# Substitutions in a minibinder against Streptomyces oligoendopeptidase F

The surface this binder covers on Streptomyces oligoendopeptidase F is mostly helical, with an adjoining loop. Leucine, valine and alanine side chains provide nonpolar footholds, interspersed with glutamines, other polar groups and charges of both signs. The target sequence used here may be a single domain of the enzyme.

Target sequence: MTDHYDPVLAHIQPAPRELYWDQPYEAALADLRSAVAQVSAALRDTDGTRAERLTRYQQDLNRAQLQLHPDDADAQERAHALSRTVRRPLVDGAA

Starting binder, 85 residues: MTYDEFIVEADKLDKDLLERVEFDEISAEQAREEFRKRLSELADQADVPPQERSLFAMNVEAYFKAFEHRLPRALRRQRERRARQ

Backbone model:
């Protein structure tokens, strides 16, 4: 479900406080970029099989970034879900 | 330059160029070309392990694509600013 932004209202208002009406896209992008950084750091400390898995995560994260779009809330939600999936093993050490 | 520093600098560059488009300092085409050029220069300075270089290149492309998605917002703000004249 999209936020109940009124596109007409967003179009005619000055930019100040409502500057963040596309905030969900920006939040999803930041989440993916943070996950990429964490996977990159983890790769420095891993070997063979785990490194291959982390490399696949990076491919998925980069693909998700390329698929992300301001008007696509489903892609934004998928991006958050992917980031959680990738980061959970890094925190638990079960990559 | 570390990967974290690359992220910060790329984001600053993105915001700076979009603001300049909004205020008619450069065209969208000039901003796109300048972003690509300067993003490439930042990427060349990043300390990326050899095994991550192809994936880093994909990530750099993702930054360019995000910039492309933000350009229409900057152009809308430019038009709105002009209309207030």
């Amino acid at each position: 479900m999209t936020d109940h932004y009124d596109p007409v209202l967003a179009h005619i208002q000055p930019a100040p406080r409502e500057l963040y009406w596309d905030q969900p896209y920006e939040a999803a992008l930041a989440d993916l970029r943070s996950a990429v950084a964490q996977v990159s750091a983890a790769l420095r400390d891993t070997d063979g099989t785990r490194a291959e898995r982390l490399t696949r995560y990076q491919q998925d994260l980069n693909r998700a970034q390329l698929q992300l779009h301001p008007d696509d809330a489903d892609a934004q939600e998928r991006a958050h879900a992917l980031s959680r999936t990738v980061r959970r093993p890094l925190v638990d050490g079960a990559a | 330059m570390t990967y974290d520093e690359f992220i910060v600098e790329a984001d600053k560059l993105d915001k700076d160029l979009l603001e300049r488009v909004e205020f008619d300092e450069i065209s969208a085409e000039q901003a796109r070309e300048e972003f690509r050029k300067r993003l490439s220069e930042l990427a060349d300075q990043a300390d990326v392990p050899p095994q991550e270089r192809s994936l880093f290149a994909m990530n750099v492309e993702a930054y360019f694509k995000a910039f492309e998605h933000r350009l229409p917002r900057a152009l809308r703000r430019q038009r709105e600013r002009r209309a207030r004249q």

All the structures and outcomes described here are computed predictions, and none comes from an experiment.

The binder's third helix makes most of the starting interface. Its early turns meet target L43 and the stretch from T55 to N62, its middle lies against target Q65 and L66, and its later turns reach the target's L68–P70 loop and acidic D22 and E26. From the first helix, binder Y3 rests on target V36 and A37. Each step is compared with the baseline, meaning the best design up to that point.

## Step 1: A66G

A66G ranks worse than the starting design, so alanine stays. Binder A66, on the third helix, just grazes target Y25, L29 and R33, and with glycine the binder can no longer be placed reliably on the target. Glycine removes the methyl group and makes the backbone more flexible, so the cost may lie in helix stability as well as packing.

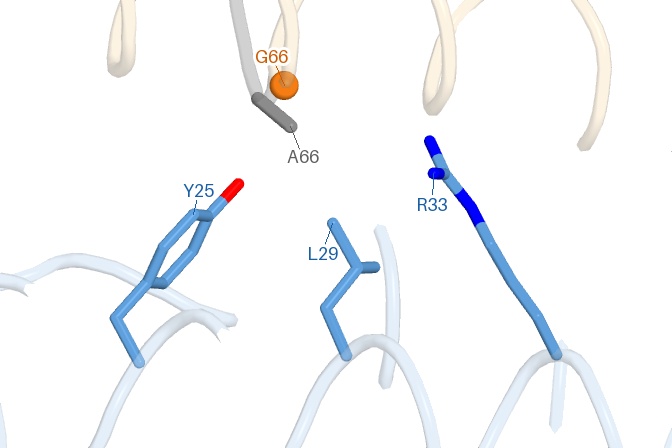
A66G beside target Y25, L29 and R33, with the old side chain in gray, the new residue in orange and the target's residues in blue. Dashes in these pictures mark polar contacts in a single prediction; only those that persist from model to model count as bonds in the text.

## Step 2: A66W

Tryptophan at the same position is predicted to be severely damaging and is not kept. Again there is no dependable model of the complex. Since even a methyl group reaches target Y25, L29 and R33, an indole ring probably needs more room than this site offers.

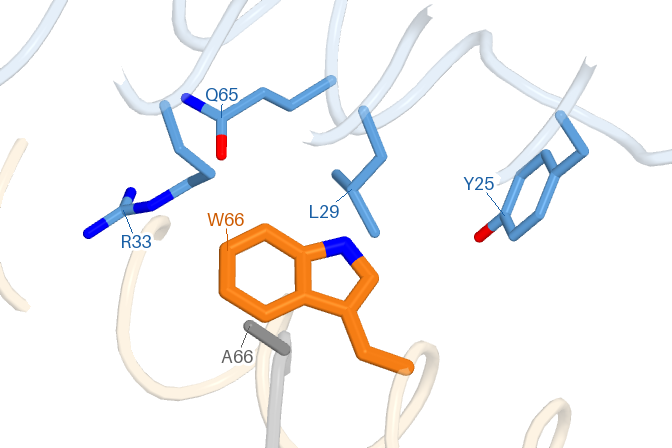
A66W with target Y25, L29, R33 and Q65.

## Step 3: H69Y

H69Y is predicted to be tolerated, ranking about level with the baseline, which remains the starting design. Binder H69 hydrogen-bonds to the backbone of target L68 and leans on target H69 and P70. Tyrosine gives up that bond, retains the loop packing and reaches target Y25, while the binder shifts and its Y3 meets target S40. The added packing may offset the lost bond in this setting.

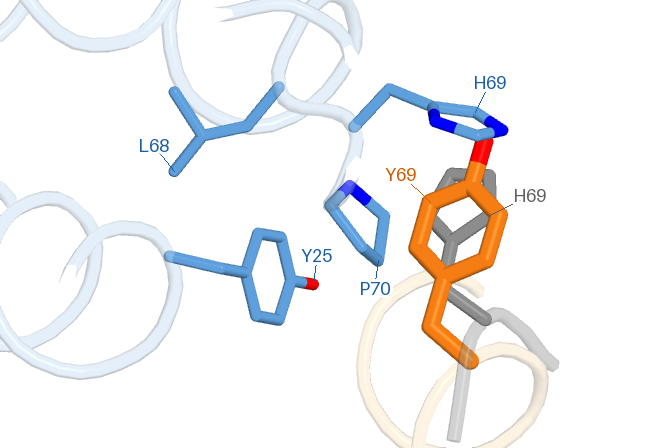
H69Y with target Y25, L68, H69 and P70.

## Step 4: K65F

With K65F, predicted binding is much stronger, and this variant becomes the baseline. Both side chains lie against target L66. Lysine offers a flexible chain ending in a charge, whereas phenylalanine offers a broad nonpolar face, which is probably a better cover for leucine. Elsewhere, binder Y3 gains contact with target S40, and binder N59 moves its hydrogen bond from target Q65 to N62.

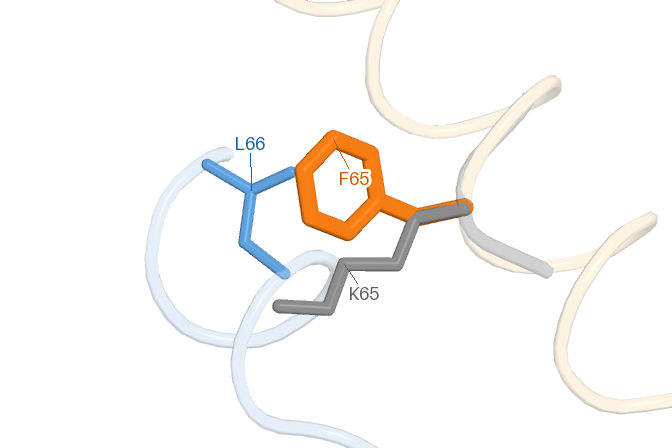
K65F next to target L66.

## Step 5: L55N

Computed binding drops sharply with L55N, and the baseline retains leucine. Binder L55, early in the third helix, nestles against target T55, Q58 and Q59, and its backbone hydrogen-bonds to target N62. The asparagine variant has no trustworthy bound arrangement. Losing nonpolar surface may be costly in this particular background, but there are no new contacts against which to check that idea.

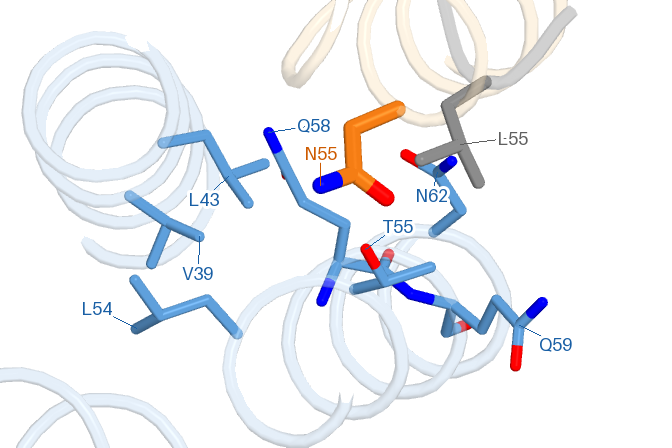
L55N overlaid on the earlier design's pose, with target residues including T55, Q58, Q59 and N62.

## Step 6: A66I

A66I ranks worse and is set aside. Isoleucine makes fuller contact with target L29 than alanine does, but the binder moves. Its P49, Q51 and R77 pick up target R44, the L43 backbone and Y20, respectively. In the center, however, binder L55 and N59 lose their hydrogen bonds to target N62, and binder A62 leaves target Q65. Taken with glycine and tryptophan, this suggests that alanine supports the helix while being small enough to let it sit close.

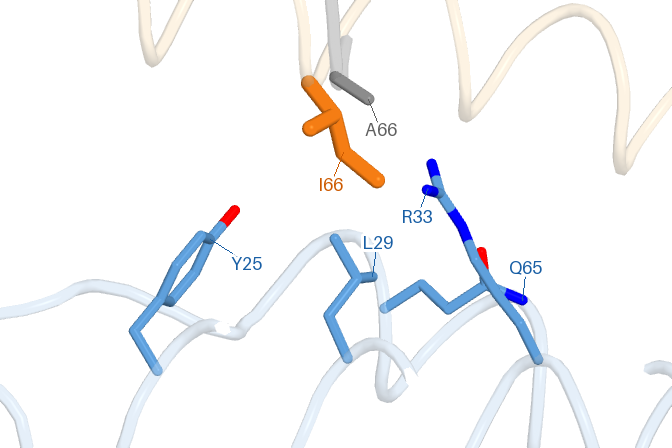
A66I among target Y25, L29, R33 and Q65.

## Step 7: H69Y

H69Y, now on the baseline carrying F65, ranks far worse, so histidine stays. The local exchange matches step 3: the bond to the target L68 backbone disappears and contact with target Y25 appears. This time binder D11 also loses a salt bridge to target R33, while binder P49 gains contact with target R44. The lost salt bridge could contribute, though the contacts do not establish why the two backgrounds respond so differently.

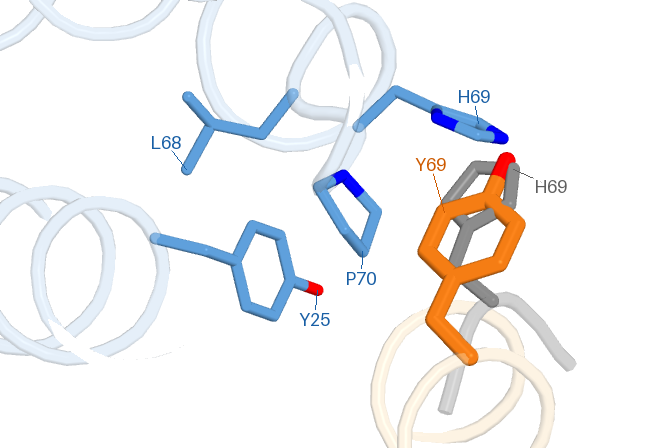
H69Y beside target Y25 and loop residues L68, H69 and P70.

## Step 8: E52D

Predicted binding is much weaker with E52D, which is not carried forward. Binder E52 hydrogen-bonds to target S40 and rests against S40 and L43. Aspartate keeps the charge but is one methylene shorter and less favorable in a helix. Either difference could matter here, but the variant's placement is too uncertain to tell.

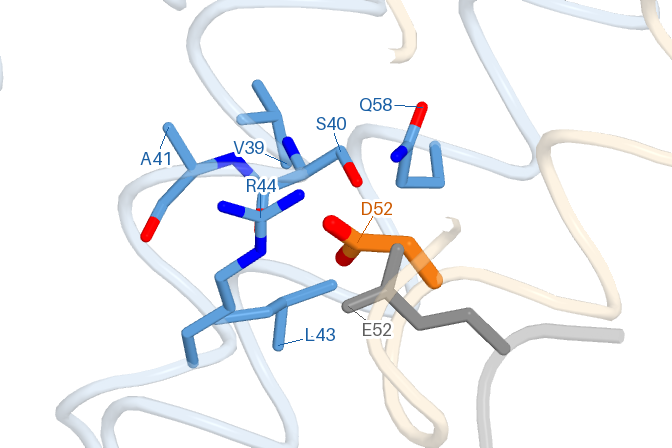
E52D superimposed on the earlier design's pose, near target S40, L43, R44 and Q58.

## Step 9: H69F

H69F is predicted to be strongly damaging, leaving the baseline unchanged. Like tyrosine, phenylalanine touches target Y25, H69 and P70 without bonding to the L68 backbone. The tyrosine hydroxyl is therefore unlikely to explain step 7. With F65 present, the binder seems to depend on histidine's smaller ring or its hydrogen bond to the loop.

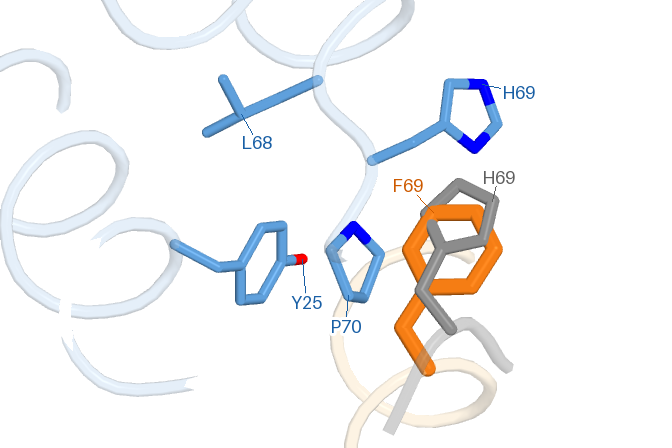
H69F with target Y25, L68, H69 and P70.

## Step 10: R70L

Computed binding goes up with R70L, which joins K65F in the baseline. Binder R70 forms a salt bridge with target E26 but also sits near the positive charge of target R33. Leucine removes both interactions and settles against target W21, Y25, E26 and L29.

The binder repositions, and its first helix gains contacts: D4 with target A37, I7 with target V36, and D14 in a salt bridge with target R33. Better packing and relief of repulsion plausibly outweigh the losses, which include the binder E52 bond to target S40 and the binder R73 salt bridge to target D22.

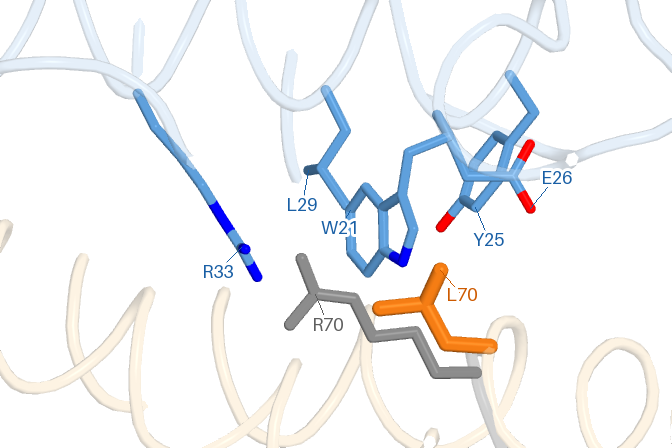
R70L among target W21, Y25, E26, L29 and R33.

## Step 11: L55N

On the K65F/R70L baseline, L55N is predicted to be advantageous and is carried forward. Asparagine preserves leucine's contacts with target Q58 and Q59 and the backbone bond to target N62, and it adds hydrogen bonds to target Q58 and the T55 backbone. Binder Y3 now bonds to target N62, binder I7 meets target R33, and binder E52 regains its bond to target S40.

The same substitution ranks far worse in step 5, and R70L is the only sequence difference. The shift that accompanies L70 may place the amide where it can find polar partners.

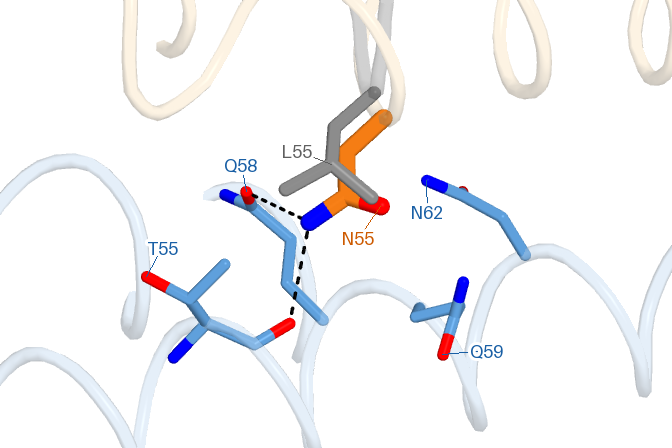
L55N with target T55, Q58, Q59 and N62.

## Step 12: R73N

R73N leaves computed binding about where it is, and the baseline keeps arginine. Binder R73 lies along target Y25, E26 and P70 and pairs with the charge of E26. Asparagine touches only target D22, and binder I7 loses contact with target R33. A salt bridge near the interface edge may be worth little, because water competes for both charges.

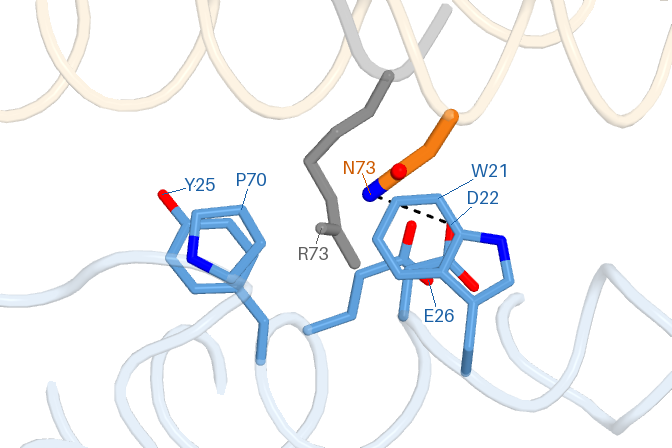
R73N near target W21, D22, Y25, E26 and P70.

## Step 13: E52N

E52N ranks about the same as the baseline and does not replace it. Binder E52 now hydrogen-bonds to target S40 and Q58 and contacts target L43. Asparagine retains only the Q58 bond, and binder R73 slips away from target P70. Neither the negative charge nor the S40 bond appears essential in this background.

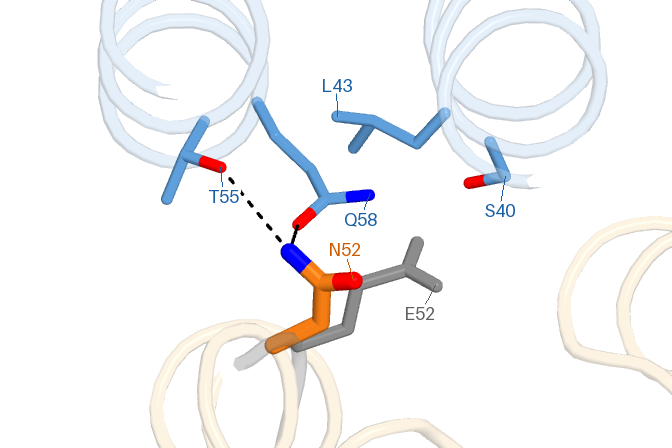
E52N with target S40, L43, T55 and Q58.

## Step 14: E52I

Isoleucine at binder position 52 is predicted to be tolerated, with no clear gain, so glutamate stays. It trades the side-chain hydrogen bonds for packing against target L43 and T55. Binder R76 gains target E18, while binder I7 loses target R33 and binder R73 loses target Y25 and P70. Both polar and nonpolar residues thus fit here, so the penalty in step 8 may be specific to aspartate or to that earlier baseline.

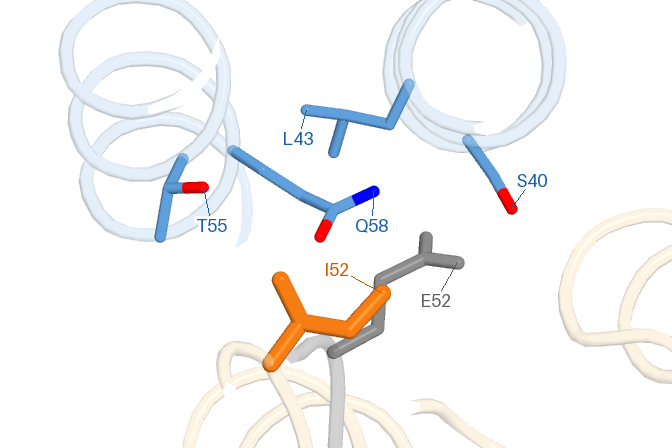
E52I beside target S40, L43, T55 and Q58.

## Step 15: K15I

Predicted binding is essentially unchanged by K15I, and lysine is retained. Binder K15, on the first helix, has no consistent target partner, and isoleucine only brushes target Y20. So slight a contact probably buries too little surface to matter.

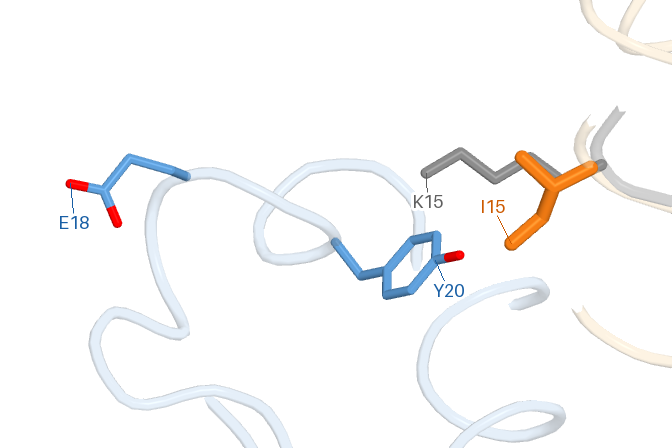
K15I near target E18 and Y20.

## Step 16: N55R

N55R ranks worse, and asparagine remains in the baseline. Arginine lies against target T55, Q58 and Q59 and preserves the bonds to Q58 and N62, but not the one to the T55 backbone. Binder Y3 also loses its bond to target N62, and binder E52 loses target S40 and L43. The long side chain seems to unsettle a polar network that accommodates the compact amide.

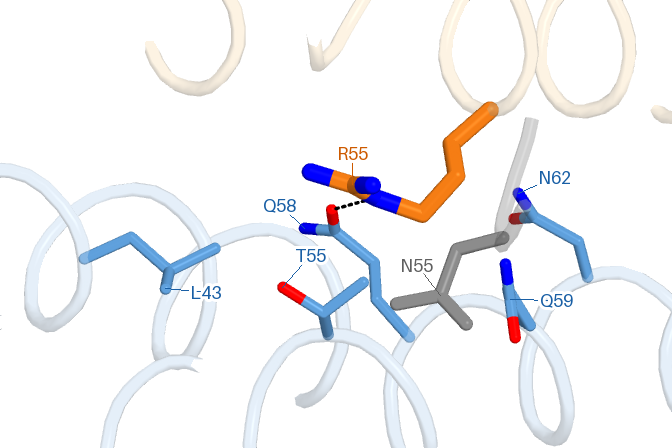
N55R with target L43, T55, Q58, Q59 and N62.

## Step 17: Q51R

Q51R is predicted to be neutral and is not adopted. Binder Q51 hydrogen-bonds to target T55, whereas arginine reaches the backbone of target L43 and T46 and rests on L43. This looks like an even exchange, perhaps because ordering a long side chain offsets what the new contacts provide.

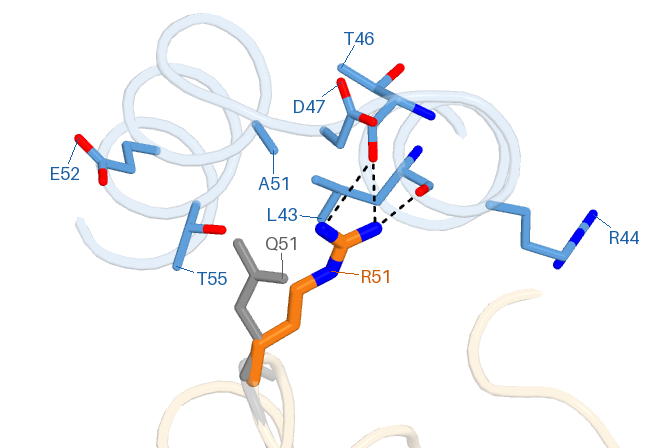
Q51R with target residues including L43, T46 and T55.

## The design carrying L55N/K65F/R70L

The best design overall is the baseline from step 11. It ranks far better than the start, and its interface is predicted with confidence.

Final sequence: MTYDEFIVEADKLDKDLLERVEFDEISAEQAREEFRKRLSELADQADVPPQERSNFAMNVEAYFFAFEHLLPRALRRQRERRARQ

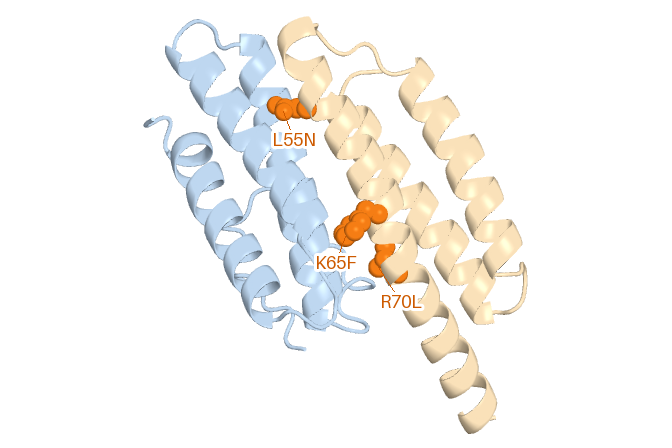
The whole final complex, with the target in pale blue, the binder in pale orange and the side chains that differ from the start as orange spheres.

## What this target wants from a binder

The predictions favor a closely seated third helix with nonpolar side chains facing the target's leucines: phenylalanine at binder position 65 against target L66, and leucine at 70 against target Y25 and L29. Between them, position 66 favors alanine over both glycine and bulkier residues. Once F65 is present, position 69 favors histidine against the target loop, where its hydrogen bond in the final model goes to target H69.

Around target T55, Q58 and N62, the models favor compact polar groups, with binder N55 and N59 supplying hydrogen bonds, although N55 is preferred only alongside L70. The first helix supports this arrangement through Y3 and I7 on target V36, D11 and D14 paired with target R33, and D4 paired with target R44, none of which is tested by substitution. Binder positions 15, 51, 52 and 73 look more permissive in the final background.

The predictions argue against arginine at binder position 70, close to target R33, and against arginine at 55, tyrosine or phenylalanine at 69 alongside F65, and aspartate at 52 in the one background tested. They also favor reassessing a substitution whenever the baseline changes, since the same side chain can rank very differently after a change elsewhere on the helix.